# Antibody variants against a Flavobacterium CDGSH iron-sulfur domain protein

The surface this antibody covers spans strands, loops and a short helical stretch, with charged and aromatic side chains lying close together. It belongs to our target, a CDGSH iron-sulfur domain-containing protein from Flavobacterium.

Here is the target: MSKTKLTVTKNGFIKIDGDFEIVDQEGKVYDLQGRTALGLCRCGLSANKPFCDGAHRNGFEHEPTAFDLPPMKAK

And here is the starting Fv: VH: QITLKESGPTLVKPTQTLTLTCTVSGFSLTNYYVHWIRQPPGKALEWLGVINTDDRKNYNAAFMSRLTITKDNSKNQVVLTMNNMDPVDTATYYCARADPFVLSDDYWGQGTLVTVSS VL: DIQMTQSPSSLSASVGDRVTITCKASQDVSIEFAWYQQKPGKAPKLLIYDVYYRHTGVPDRFSGSGYGTDFTFTISSLQPEDIATYFCQQLFSKTLTFGQGTKLEIK

Folding the sequences together gives this model.
């Protein structure tokens, strides 16, 4: 199976592509209506959070470049 | 079953205000964005603006001083108003639907040609 | 505004040919980019969104690639019904803009 891919876009959303569920803080599943690719908000301005609605076009700026996270603590 | 249809005058005189109505069927304006786009004869498509599901609007900066987009969700209508028309505004005017989760215009109306002349 | 420039302006090809159209953006538009088909006398029709994703019902002979400023649209094996003008669009900036179009004809 291919991994579900998350792509962080310049000045924009996180694109999720693959087989996934999205749940709220109570564990209830969002009905994605069969979508296997969609954008998640990074700008905080979407009227349809957590989903992208294009609001990032109104001034959100970020140039994402991958970096290594700090090492996990020893078990 | 998804349709959009533009209606309004096909001939407008310079300085007059153009009002076009987009009537939609097969989807709800509470769930989809509507864009207005025009195409002058033989020229590129030109985006005019969008009205979102919560009535937020964005306009092309070149037109924003004379452009207004409104909608009535219960009538399934989106209205374009463009003031101070000029012969260079002669074009086919389209309304188009966008899924908020895709943002591209997935269904378009057939368009209406508006001629601006004396 | 971000300018979208397509190449070529027109082309002729035979049924079965691989066809490639390019679109250059005047600045980086990431993956916020789409391709449309417009047949004569008809409204445009969405083919590909976010560079790579075919819209529902679009045949798999149509594909897109690219990132940033350079984008490519490909028809892997041209069919007679593919006679149309093809447009690119950026959706990255506040003002959305289209390319000038590429007219495709069958020899």
């Amino acid at each position: 199976m291919s991994k579900t891919k998350l792509t962080v876009t310049k000045n924009g959303f996180i694109k999720i592509d693959g087989d996934f569920e999205i749940v709220d803080q109570e564990g209830k599943v969002y009905d994605l209506q069969g979508r296997t690719a969609l954008g998640l908000c990074r700008c905080g301005l979407s009227a349809n959070k957590p989903f992208c609605d294009g609001a990032h076009r109104n001034g959100f700026e970020h140039e994402p470049t991958a970096f290594d996270l700090p090492p996990m603590k020893a078990k | 079953q998804i349709t959009l249809k533009e209606s309004g005058p096909t001939l407008v005189k310079p300085t007059q205000t153009l009002t076009l109505t987009c009537t939609v069927s097969g989807f709800s304006l509470t769930n989809y964005y509507v864009h207005w786009i025009r195409q002058p004869p033989g020229k590129a498509l030109e985006w005019l603006g969008v009205i979102n599901t919560d009535d937020r609007k964005n306009y092309n900066a070149a037109f924003m001083s004379r452009l207004t987009i409104t909608k009535d969700n219960s009538k399934n209508q989106v209205v374009l108003t463009m003031n101070n028309m000029d012969p260079v505004d002669t074009a086919t005017y389209y309304c188009a639907r966008a899924d908020p989760f895709v943002l591209s215009d997935d269904y378009w109306g057939q368009g209406t040609l508006v001629t601006v002349s004396s | 505004d971000i300018q979208m420039t397509q190449s070529p302006s027109s082309l002729s090809a035979s049924v079965g040919d691989r066809v490639t159209i390019t679109c250059k953006a005047s600045q980086d538009v990431s993956i916020e980019f789409a391709w449309y088909q417009q047949k004569p006398g008809k409204a445009p029709k969405l083919l590909i969104y976010d560079v790579y994703y075919r819209h529902t019902g679009v045949p798999d002979r149509f594909s897109g690639s690219g990132y940033g400023t350079d984008f490519t649209f490909t028809i892997s094996s041209l069919q007679p019904e593919d006679i149309a003008t093809y447009f690119c669009q950026q959706l990255f900036s506040k003002t959305l803009t289209f390319g000038q179009g590429t007219k495709l004809e069958i020899k």

All the structures and binding effects we discuss are inferred by computation, not observed. Numbering is sequential along each chain. Antibody residues are labelled heavy or light, and unlabelled residues are the target's. Each round mutates the working design, the best so far.

1. Light I31→R + light Y53→F + light L91→H is predicted to weaken binding. In the starting design, light I31 rests against T9 and F13, light Y53 hydrogen-bonds to D17, and the light L91 backbone bonds to R57. Phenylalanine lacks the hydroxyl for D17, a possible cost, but the variant cannot be placed reliably.

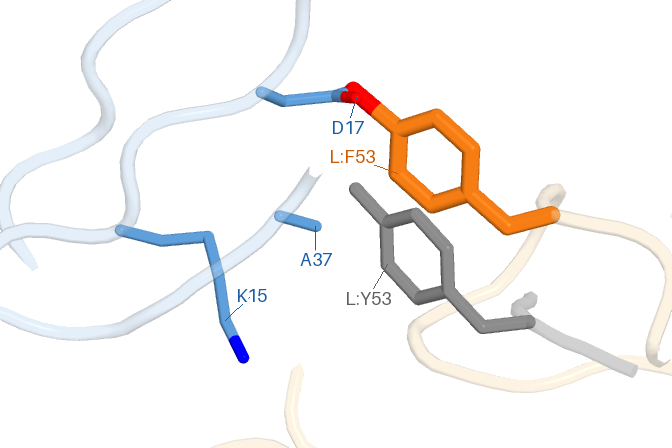
Light Y53→F beside target K15, D17 and A37, with the old side chain gray, the new one orange and target residues blue. Here and below, any dashes link polar atoms that lie close in one sampled model; the text goes by what most predictions agree on, which may be fewer bonds.

2. Light E32→D + light Y49→W + light S93→W scores below the working design. Light E32 lies against F13, hydrogen-bonds to H56 and forms a salt bridge with R57, while the other two positions only graze the target. Aspartate may be too short, though the new arrangement is too uncertain to tell.

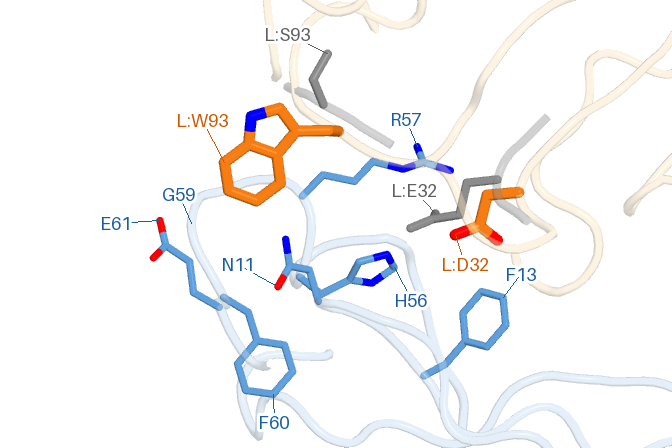
Light E32→D + light S93→W, with target residues including F13, H56 and R57.

3. Heavy P100→I is predicted to strengthen binding, and we keep it. The proline, in CDR-H3, only brushes C52 and D53. Isoleucine settles against N48, and heavy D54 gains contact with A47. A larger side chain and a freer backbone plausibly help the loop fit.

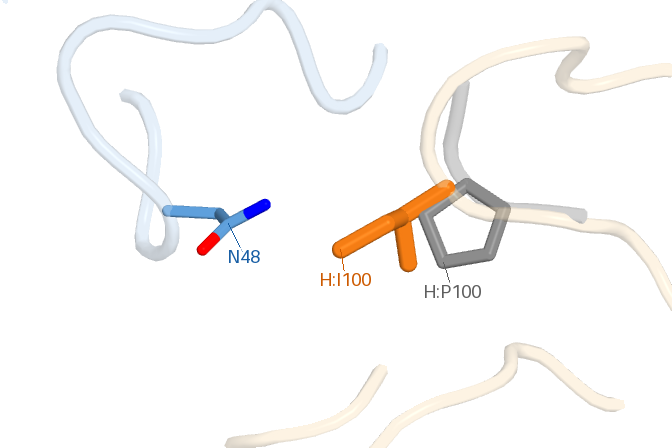
Heavy P100→I beside target N48.

4. Light E32→T + light L91→W scores far below the working design. No dependable structure emerges, so we can only infer why. Threonine lacks the charge that pairs light E32 with R57, and tryptophan adds bulk where the light L91 backbone meets that same arginine.

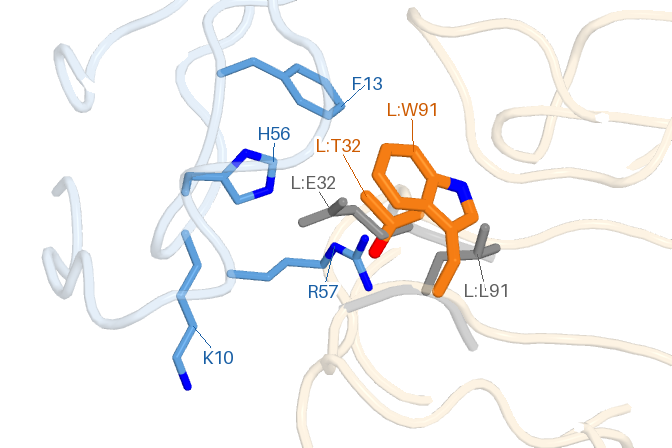
Light E32→T + light L91→W near target K10, F13, H56 and R57.

5. Heavy R56→F + light F92→Y is predicted to impair binding. Heavy R56 pairs with D53 and hydrogen-bonds to the L45 backbone, neither of which a phenyl ring can do. Light F92 leans on K10 and N11. Where the replacements sit remains unresolved.

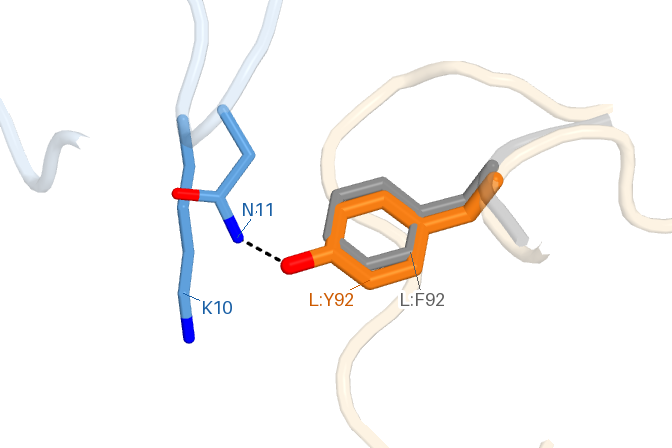
Light F92→Y beside target K10 and N11.

6. Heavy Y33→Q + heavy N52→F is predicted to improve binding greatly, and both mutations go forward. Glutamine keeps the tyrosine's hydrogen bond to the D53 backbone but gives up its other contacts there. Heavy position 52, previously without a lasting contact, now lays a ring against D53 and G54. Glycine leaves backbone exposed, which may suit a flat ring, but we cannot divide the credit.

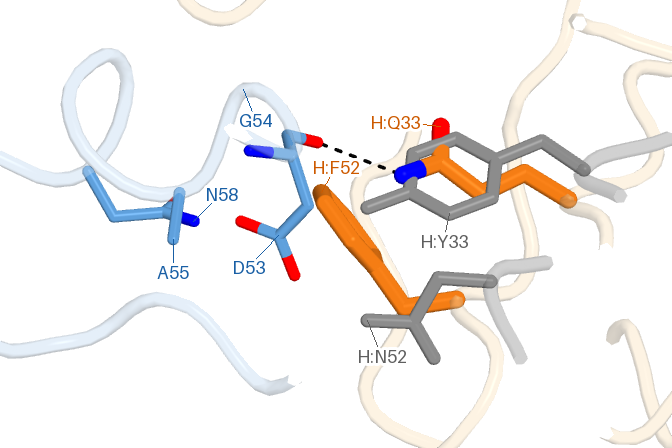
Heavy Y33→Q + heavy N52→F near target D53, G54, A55 and N58.

7. With heavy F101→D + light S30→N, the variant scores below the working design. Heavy F101 nestles against R35 and F51, whereas aspartate only skims A37 and L38. Light N30 gains contact with T9, and light L96 with R57, apparently too little to replace the aromatic packing.

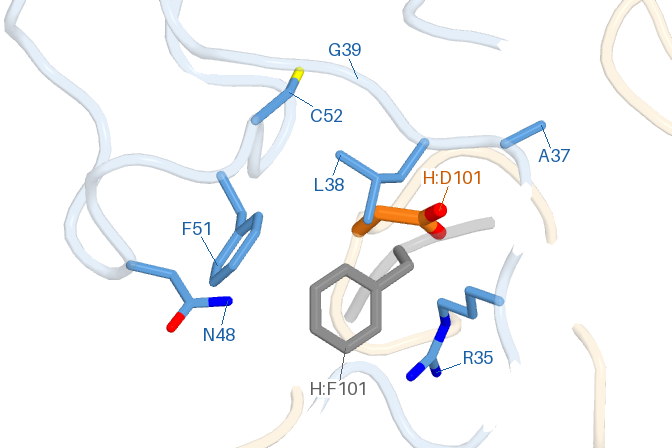
Heavy F101→D, with target residues including R35, A37, L38 and F51.

8. Light Y53→R + light F92→Y is predicted to weaken binding. Arginine forms a salt bridge with D17 but loses the ring's contact with K15. The new tyrosine hydrogen-bonds to N11 but leaves K10. Light E32 also loses its bridge to R57, so the new polar contacts seem to cost more than they return.

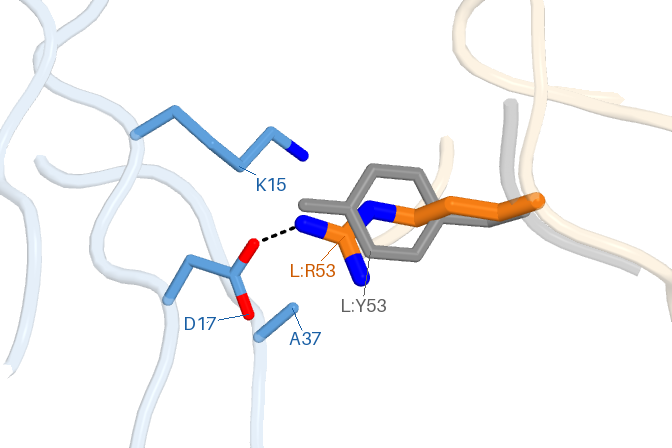
Light Y53→R beside target K15, D17 and A37.

9. Heavy F52→I + heavy D99→F + light E32→D scores below the working design. Isoleucine hardly reaches D53, and heavy position 99 trades its salt bridge with R35 for packing. The shorter light-chain acid loses H56 and R57, and heavy R56 loses its bridge to D53. New contacts with N48, L38 and G39 evidently do not compensate.

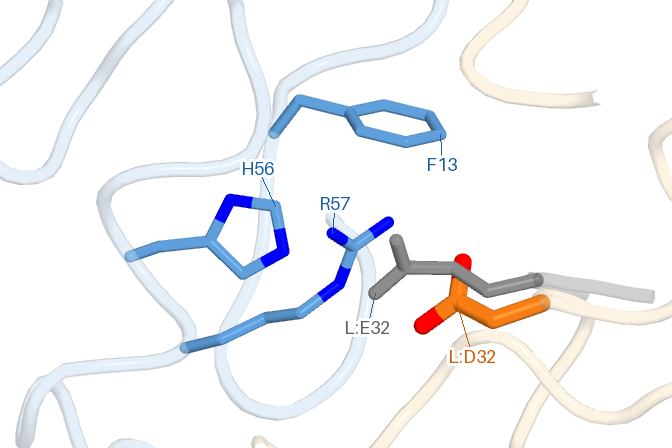
Light E32→D near target F13, H56 and R57.

10. Heavy R56→N + heavy I100→V + light D50→E is predicted to impair binding. Asparagine gives up both L45 and D53, while valine keeps the same faint contacts and glutamate preserves the bridge to K15. The losses at heavy position 56 are a plausible cause, though light E32 also packs less against H56.

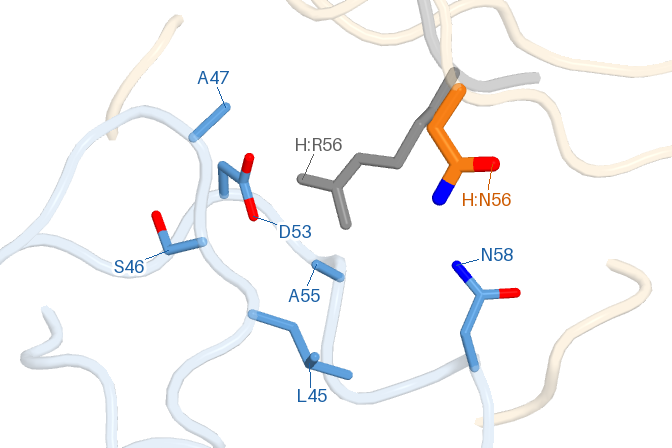
Heavy R56→N, with target residues including L45 and D53.

11. Heavy R56→K + heavy A98→Y + heavy L103→G scores above the working design and replaces it. Lysine retains the bond to the L45 backbone, and tyrosine hydrogen-bonds to R57, which alanine does not reach. Glycine gives up contact with D53, while heavy I100 gains it. The salt bridges from heavy position 56 to D53 and from heavy D99 to R35 both disappear, so they seem dispensable in this combination.

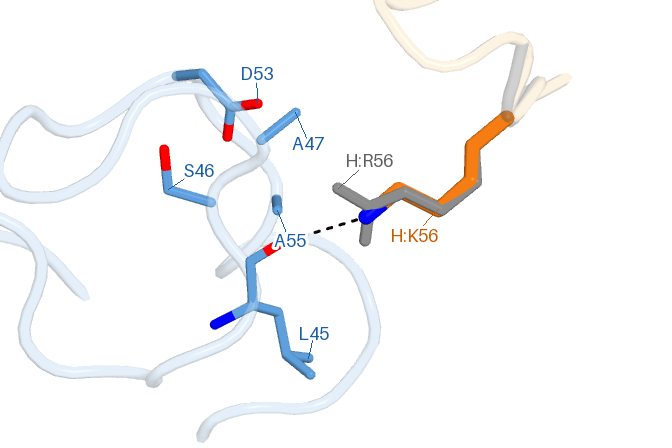
Heavy R56→K near target L45, S46, A47, D53 and A55.

12. Light E32→D + light K94→W is predicted to weaken binding sharply. Tryptophan turns glancing contacts into packing against R57 and a hydrogen bond to N58. Aspartate, however, again loses H56 and R57 and scarcely meets F13. The charge is unchanged, which suggests that glutamate's extra reach matters.

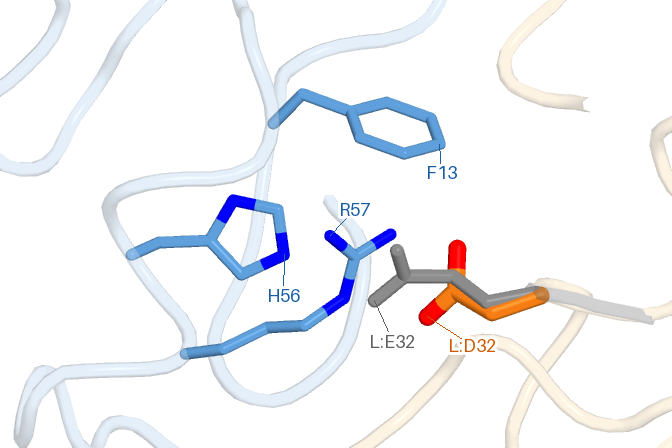
Light E32→D beside target F13, H56 and R57.

13. Heavy Y98→V + light D28→S scores below the working design. Valine loses the hydrogen bond to R57. Serine removes a negative charge near E63, but also the salt bridge to K10. CDR-H3 contacts shift too: heavy I100 leaves N48 and D53, and heavy F101 exchanges R35 for F13, G39 and C52. Either mutation could be responsible.

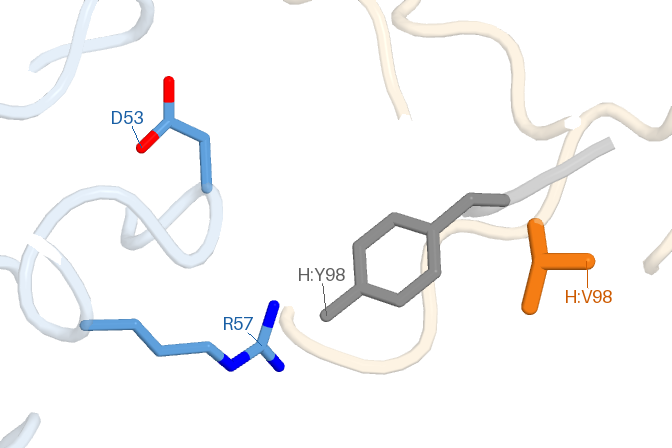
Heavy Y98→V near target D53 and R57.

14. Heavy D99→N + light I31→V + light Y53→A is predicted to impair binding severely. Asparagine gains a bond to the C52 backbone, but valine loses F13 and only grazes T9, and alanine abandons K15, D17 and A37. The smaller light-chain residues probably leave the target's strands poorly covered.

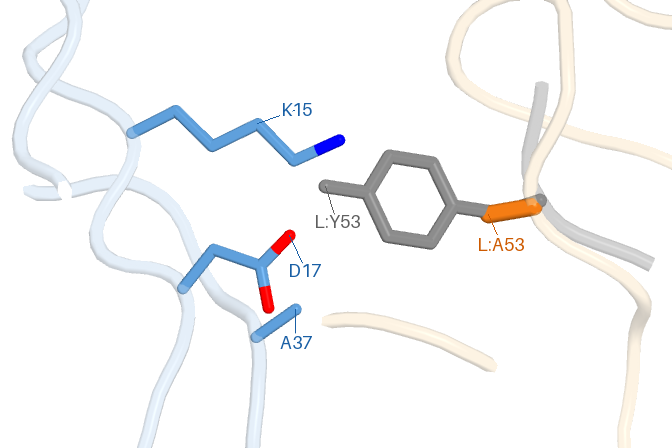
Light Y53→A beside target K15, D17 and A37.

15. Heavy Y98→F + heavy F101→Q + light Y53→L scores far below the working design. Both tyrosines' hydrogen bonds, to R57 and D17, vanish. Glutamine lets go of R35 and F51, and leucine holds only A37. Light Y52 picks up D17, but heavy-chain contacts with G54 and L45 also go, so the cost is probably shared.

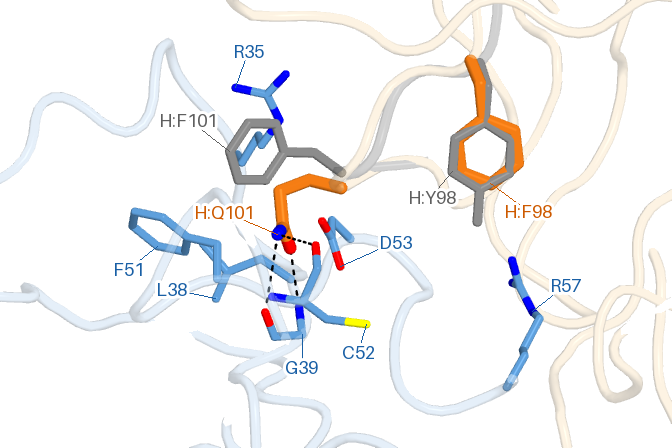
Heavy F101→Q + heavy Y98→F, with target residues including R35, F51 and R57.

16. Light Y49→F + light L91→I + light S93→G is predicted to weaken binding greatly. The backbone bond from light position 91 to R57 survives, and the other two positions remain marginal. Heavy F52 loses A55, but the contacts do not explain so large a drop.

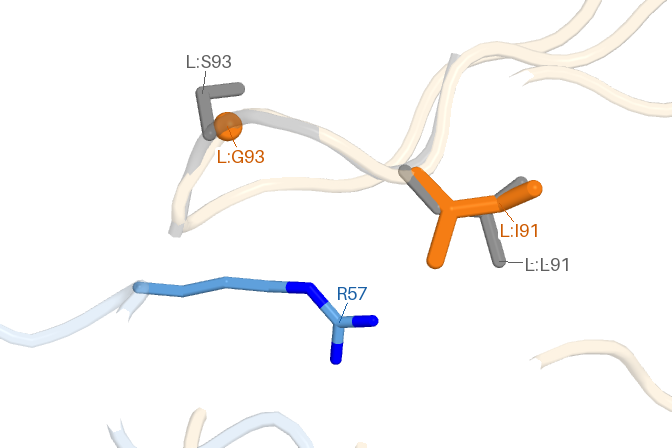
Light L91→I + light S93→G beside target R57.

The best design overall comes from round 11 and scores far above the start, with a confidently modelled interface. It carries heavy Y33→Q + N52→F + R56→K + A98→Y + P100→I + L103→G and an unchanged light chain.

Here is its sequence: VH: QITLKESGPTLVKPTQTLTLTCTVSGFSLTNYQVHWIRQPPGKALEWLGVIFTDDKKNYNAAFMSRLTITKDNSKNQVVLTMNNMDPVDTATYYCARYDIFVGSDDYWGQGTLVTVSS VL: DIQMTQSPSSLSASVGDRVTITCKASQDVSIEFAWYQQKPGKAPKLLIYDVYYRHTGVPDRFSGSGYGTDFTFTISSLQPEDIATYFCQQLFSKTLTFGQGTKLEIK

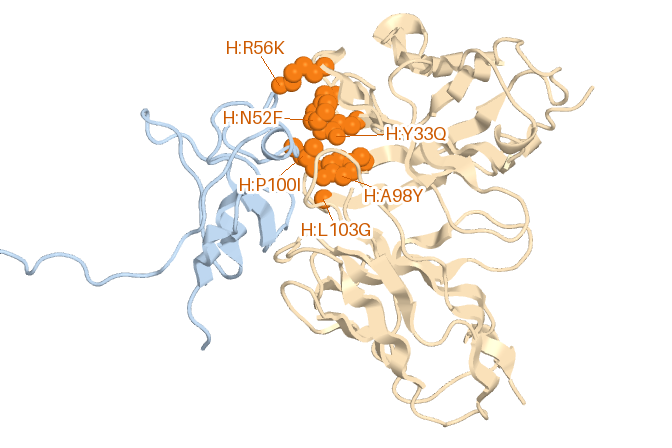
The whole final complex, with the target pale blue, the binder pale orange and side chains that differ from the start as orange spheres.

So what does this target want? On the heavy chain, the predictions favor surrounding the target's D53 loop with packing from heavy F52 and heavy I100, while donors at heavy Q33 and heavy K56 bond to target backbone. They also favor an aromatic heavy F101 against R35 and F51, and the hydroxyl of heavy Y98 toward R57.

On the light chain, they favor a long acid, light E32, reaching H56 and R57, and acids at light D28 and light D50 facing K10 and K15. Hydrophobic light I31 and aromatic light Y53 cover the strands, the latter also bonding to D17, while light F92 covers K10 and N11.

The predictions argue against shortening light E32, replacing the rings at light Y53 or heavy F101, or altering light L91. Most mutations come in groups, so these preferences remain inferences, but added contacts repeatedly fail to offset the loss of a well-fitted side chain.